# Minibinder design against HyCI

The target is the hydrogenase 3 maturation endopeptidase HyCI from a candidate division WOR-3 bacterium.

Target sequence: MAEITPASDLKTVILTVGNWERGDDGVGTRIAELLKKRNRTRAIIFDAGVVPENYLGPVIDARPDRVLIVDACLFNGEPGEFRVFDRAEFGNLMVAGFSTHNPPLSLVADLIHAETGAEIYLLGIRPKTATGNQLSPAVQAALEEIVSFIESWVFSD

Starting binder: DRRDDDDDDDRERKRRLYREIVQQLLPWFEEFEDREDEDDEDDEDEERREVRRRLRRYLRFLLRMAEDNGDDELVEEIERLLDRL

All structures and binding effects here were evaluated in silico, not measured.

## 1. Y18W/R57Q

Round one, Y18W/R57Q, was a large predicted regression from the starting design, which remained the template. In the binder's first helix, Tyr18 had packed against target Leu111, Ala114 and Glu115, hydrogen-bonding to the last. In its second, Arg57 had formed a salt bridge with target Glu53. The variant had no reliable pose, perhaps because both polar links were disturbed together.

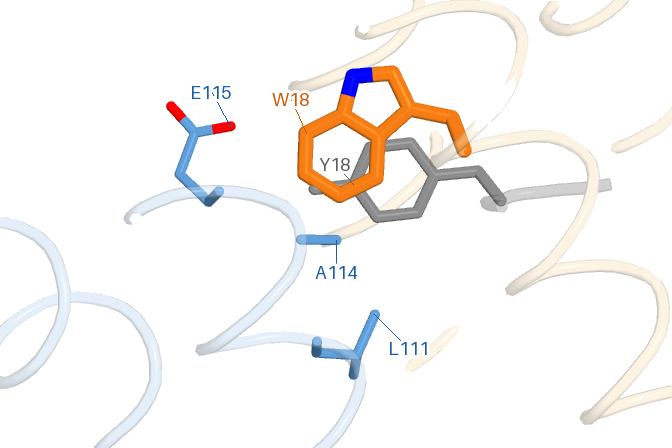
Y18W beside target Leu111, Ala114 and Glu115, with the old side chain gray, the new one orange and the target blue. Here and below, any dashes link polar atoms that lie close in one sampled model; some don't hold up in repeat predictions, and the text doesn't count them.

## 2. R13Q/K14D

What R13Q/K14D did to predicted binding was weaken it sharply, leaving the placement uncertain. Binder Arg13 had only grazed target Ala114, but Lys14 had paired with target Glu115. Aspartate there would put two negative charges together, a plausible source of repulsion.

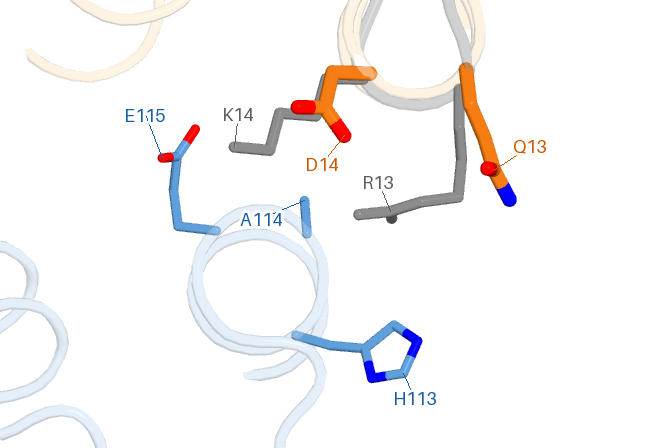
R13Q/K14D overlaid on the template's pose, near target His113, Ala114 and Glu115.

## 3. R54W/L55H/Y58V

R54W/L55H/Y58V was expected to weaken the complex greatly. All three binder residues had touched target Pro103. Arg54 had also bonded to target Glu53 and the Val50 backbone, while Tyr58 reached Glu53, Leu107, Val108 and Leu111. No dependable pose emerged, but valine was probably too short to cover that largely hydrophobic patch.

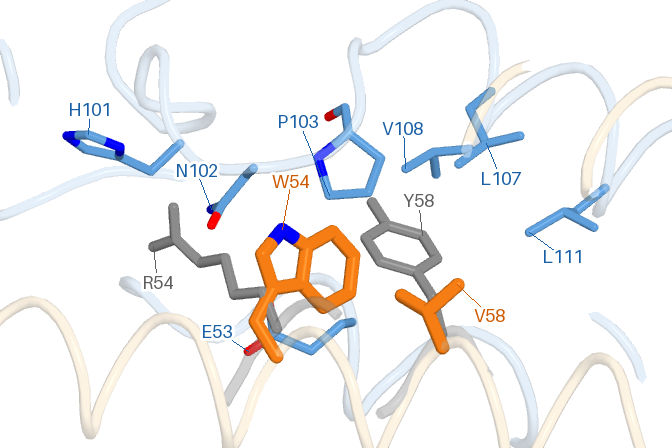
R54W and Y58V among target Glu53, Pro103, Leu107, Val108 and Leu111.

## 4. R54K/Y58K

With R54K/Y58K applied, binding was predicted to be reduced, and the pose was uncertain. Lysine kept the charge at binder position 54, though with fewer hydrogen-bond donors. At 58 it replaced a ring with a charge, probably a poor match for the target's leucines and valine.

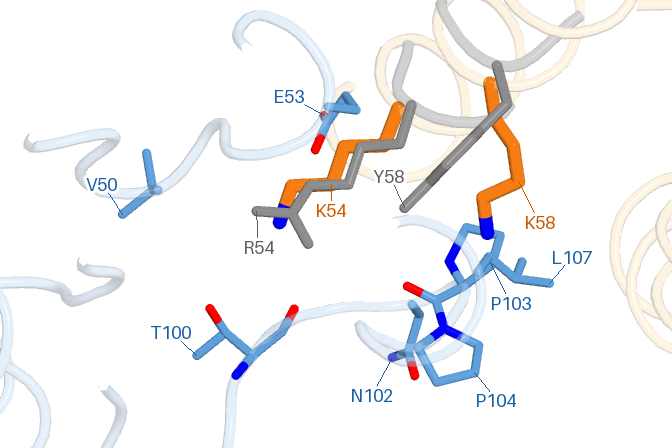
R54K/Y58K overlaid on the template's pose, near target Val50, Glu53, Pro103 and Leu107.

## 5. R13H/L55E

The R13H/L55E binder was modelled as a major step back, with no trustworthy placement. Binder Arg13 had offered little contact, whereas Leu55 had rested on target Pro103. A carboxylate against that nonpolar ring may have been the costlier change.

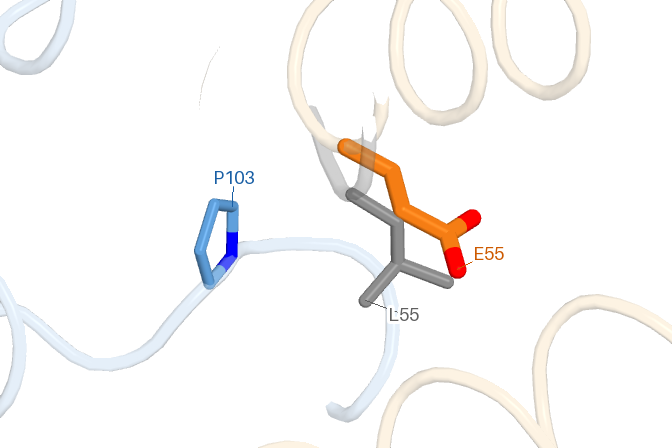
L55E beside target Pro103.

## 6. Y18N/Y58S

The computed effect of Y18N/Y58S was to weaken binding severely. Both binder tyrosines had packed against target Leu111, one from each helix. Two small polar replacements presumably left too little surface to bury, and the variant found no convincing pose.

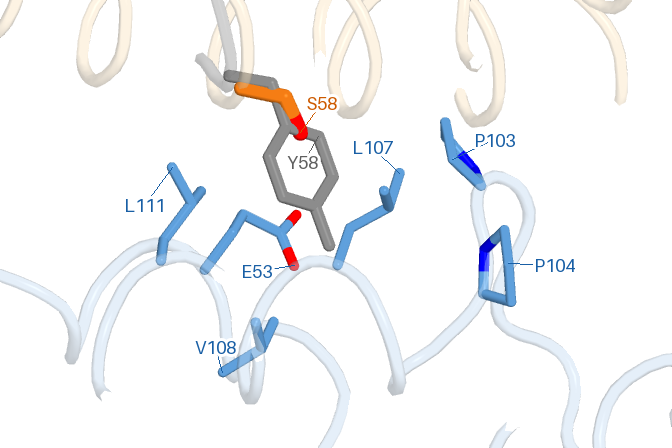
Y58S overlaid on the template's pose, near target Pro103, Leu107, Val108 and Leu111.

## 7. Y18R/R57N

Y18R/R57N was expected to leave the complex much weaker, and its geometry was unresolved. Arginine at binder position 18 could in principle still pair with target Glu115. The short, neutral Asn57, however, could not reproduce the salt bridge to target Glu53.

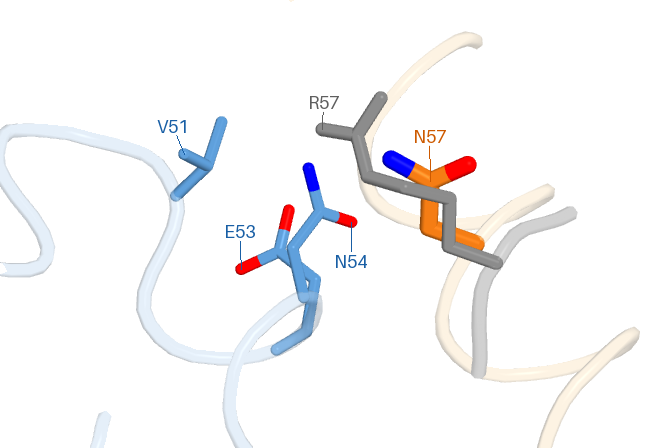
R57N near target Val51, Glu53 and Asn54.

## 8. R54Q/F61Y

With R54Q/F61Y, predicted binding fell steeply and no pose was credible. Glutamine removed the binder charge facing target Glu53. Tyrosine added a hydroxyl where binder Phe61 had lain against target Leu56, Ile60 and Leu111, a patch with little to offer a polar group.

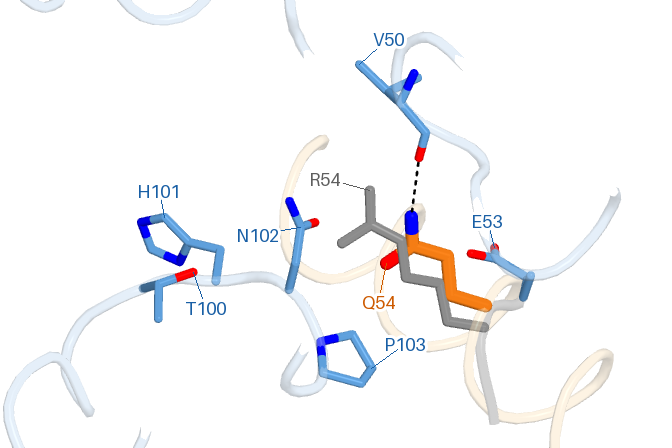
R54Q near target Val50, Glu53 and Pro103.

## 9. Y18R/R54H

Y18R/R54H brought essentially no predicted change, so the starting design stayed the template. Binder Arg18 traded tyrosine's packing for a salt bridge to target Glu115, while Lys14 lost its own. Binder His54 still packed on target Glu53 and Pro103, hydrogen-bonding to Glu53 in place of the salt bridge, but no longer bonded to Val50. Binder Leu25 also left Pro103.

Both swaps were therefore tolerable, at least together, which cast suspicion on R57N in round 7.

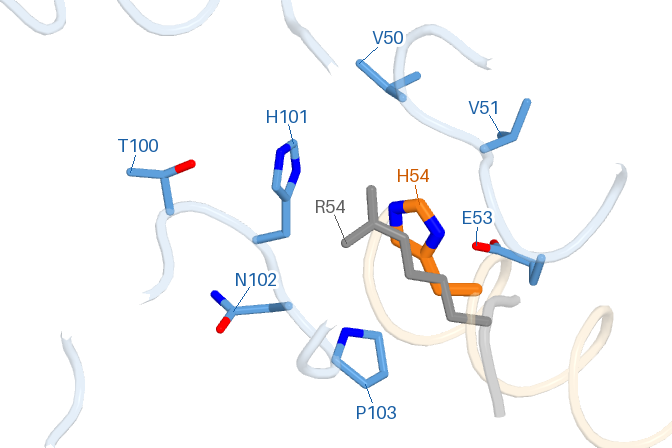
R54H near target Val50, Glu53 and Pro103.

## 10. R57D/F61N

What R57D/F61N did in the model was weaken binding drastically, with no settled pose. Binder Asp57 would likely repel target Glu53, arginine's former partner. Asn61 withdrew a ring from the hydrophobic surface of target Leu56, Ile60 and Leu111.

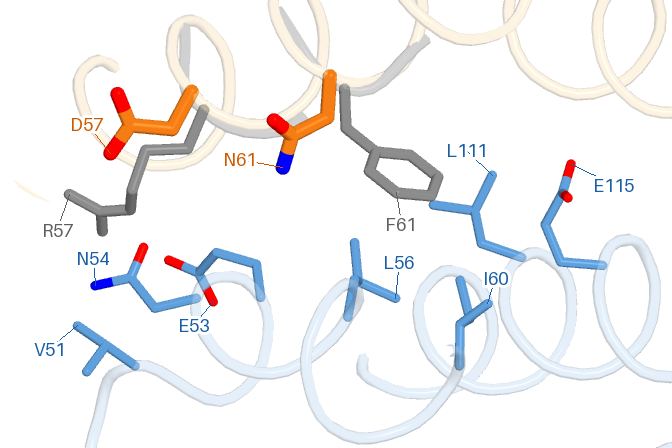
R57D/F61N overlaid on the template's pose, near target Glu53, Leu56, Ile60 and Leu111.

## 11. Y18R/Y58F/M65L

Y18R/Y58F/M65L was expected to strengthen the complex, and became the template. Binder Arg18 again paired with target Glu115. Phe58 gave up target Glu53 and Pro103, kept Leu107, Val108 and Leu111, and gained Leu56. Binder Leu65 added target Leu111 to methionine's contact with Glu115.

Elsewhere on the binder, Phe61 reached target Gly57, Lys14 lost its salt bridge, and Leu25 and Leu55 drew back from Pro103. Better hydrophobic packing may have outweighed those losses, though no swap was isolated.

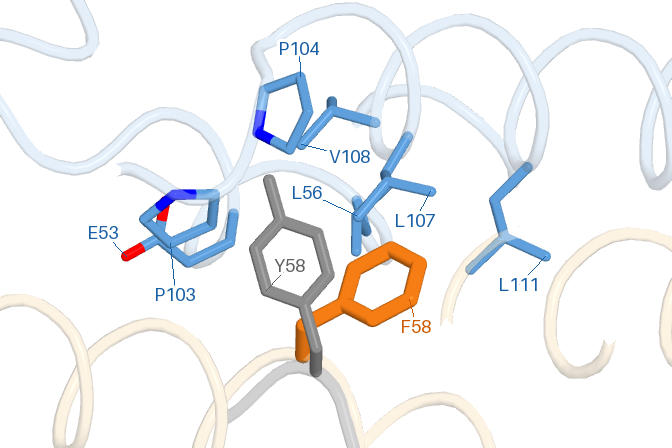
Y58F among target Glu53, Leu56, Pro103, Leu107, Val108 and Leu111.

## 12. E31D/L62F

With E31D/L62F applied, predicted binding was enhanced, and both swaps joined the template. Binder position 31 had no steady target contact before or after. Phe62 packed on target Leu111 as leucine had, and binder Arg54 gained a hydrogen bond to the target's Asn102 backbone. The larger ring may have fitted better, but the contacts did not clearly explain the gain.

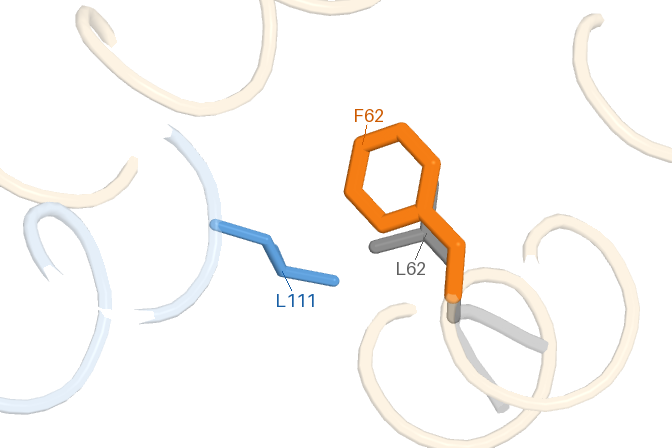
L62F beside target Leu111.

## 13. R54L/F61Y/F62I

R54L/F61Y/F62I was a large predicted regression from the new template. Binder Leu54 packed against target Glu53, Asn102 and Pro103 but lost arginine's salt bridge and both backbone hydrogen bonds. Tyr61 kept phenylalanine's contacts, Ile62 only brushed target Leu111, and the binder's own Val51 left target Asn102. Lost polar bonds and thinner packing could both have contributed.

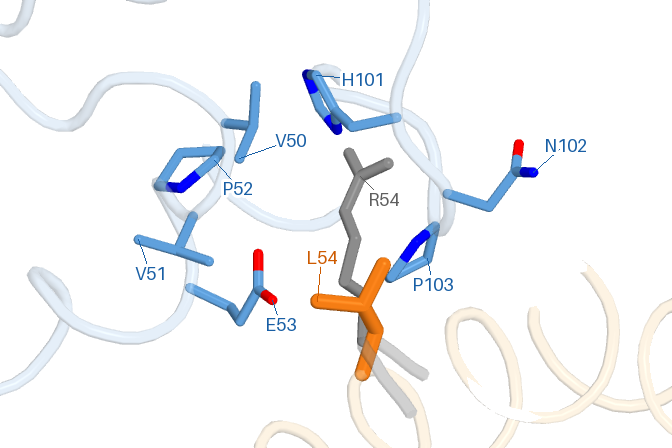
R54L near target Val50, Glu53, Asn102 and Pro103.

## 14. I21V/L65Y

The modelled effect of I21V/L65Y was far weaker binding, without a reliable pose. Binder Ile21 had packed on target Asp110 and Leu111, and Leu65 on Leu111 and Glu115. Valine may have left a gap on one side of Leu111, or tyrosine crowded the other.

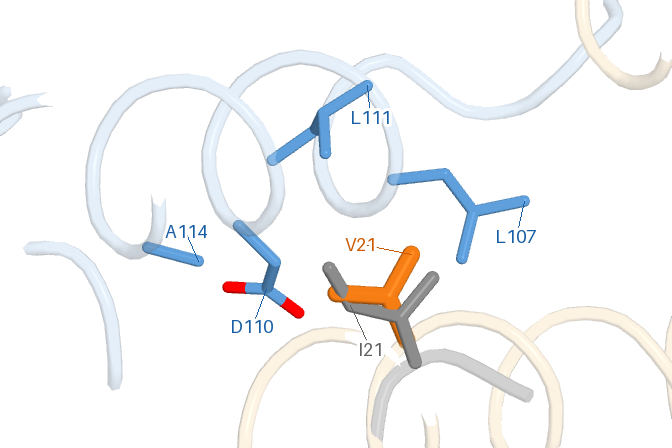
I21V near target Leu107, Asp110, Leu111 and Ala114.

## 15. R54H/L55I

R54H/L55I was expected to strengthen the complex, and both swaps were kept. Binder His54 gave up arginine's salt bridge and backbone bonds, but hydrogen-bonded to target Glu53 and packed against Val51, Glu53 and Pro104. Ile55 settled onto target Pro103, which leucine had by then only skimmed. Binder Trp28 lost target Pro104, and Leu65 lost Leu111. Since R54H had been part of an unchanged outcome in round 9, Ile55 or the revised surroundings may have made the difference.

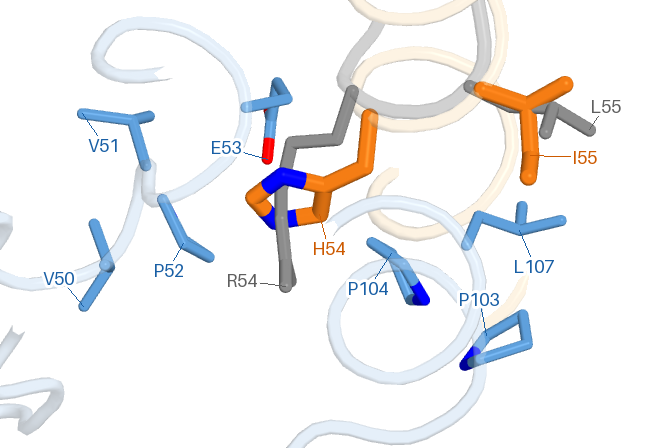
R54H/L55I near target Val51, Glu53, Pro103 and Pro104.

## What the predictions favor

The best design came from round 15 and carried Y18R/E31D/R54H/L55I/Y58F/L62F/M65L. Its predicted binding was far better than the starting design's, with a confidently modelled interface.

Final binder: DRRDDDDDDDRERKRRLRREIVQQLLPWFEDFEDREDEDDEDDEDEERREVRRHIRRFLRFFLRLAEDNGDDELVEEIERLLDRL

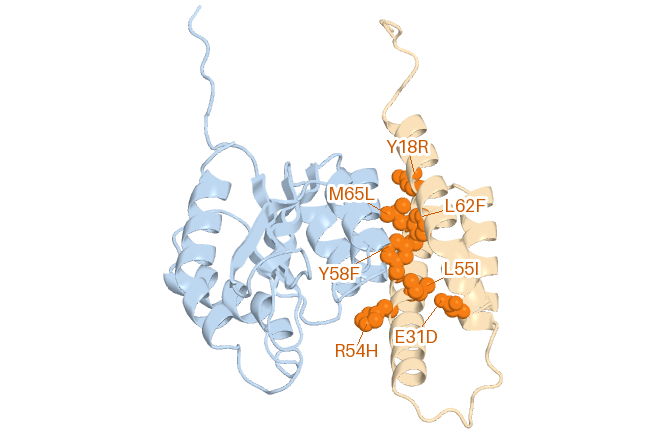
The final complex, with the target pale blue, the binder pale orange and the changed side chains as orange spheres.

The predictions favored a hydrophobic center over target Leu56, Ile60, Leu107, Val108 and Leu111. Phenylalanines at binder positions 58, 61 and 62 supplied it, supported by Ile21 and Leu25, while Trp28 and Ile55 covered target Pro103.

The target's flanking acids were best met by positive charges or hydrogen-bond donors. Binder Arg57 and His54 engaged Glu53, Arg18 and Lys14 engaged Glu115 with Leu65 packed alongside, and Gln24 bonded to Asp110.

Swaps always came in groups, so the cautions are inferences. The predictions argued against acids at binder positions 14, 55 and 57, any loss of Arg57, small or charged residues at 58, and polar groups at 61. They also disfavored trimming Ile21 or Phe62, or placing tyrosine at 65. At 54, only arginine and histidine appeared in designs that held up.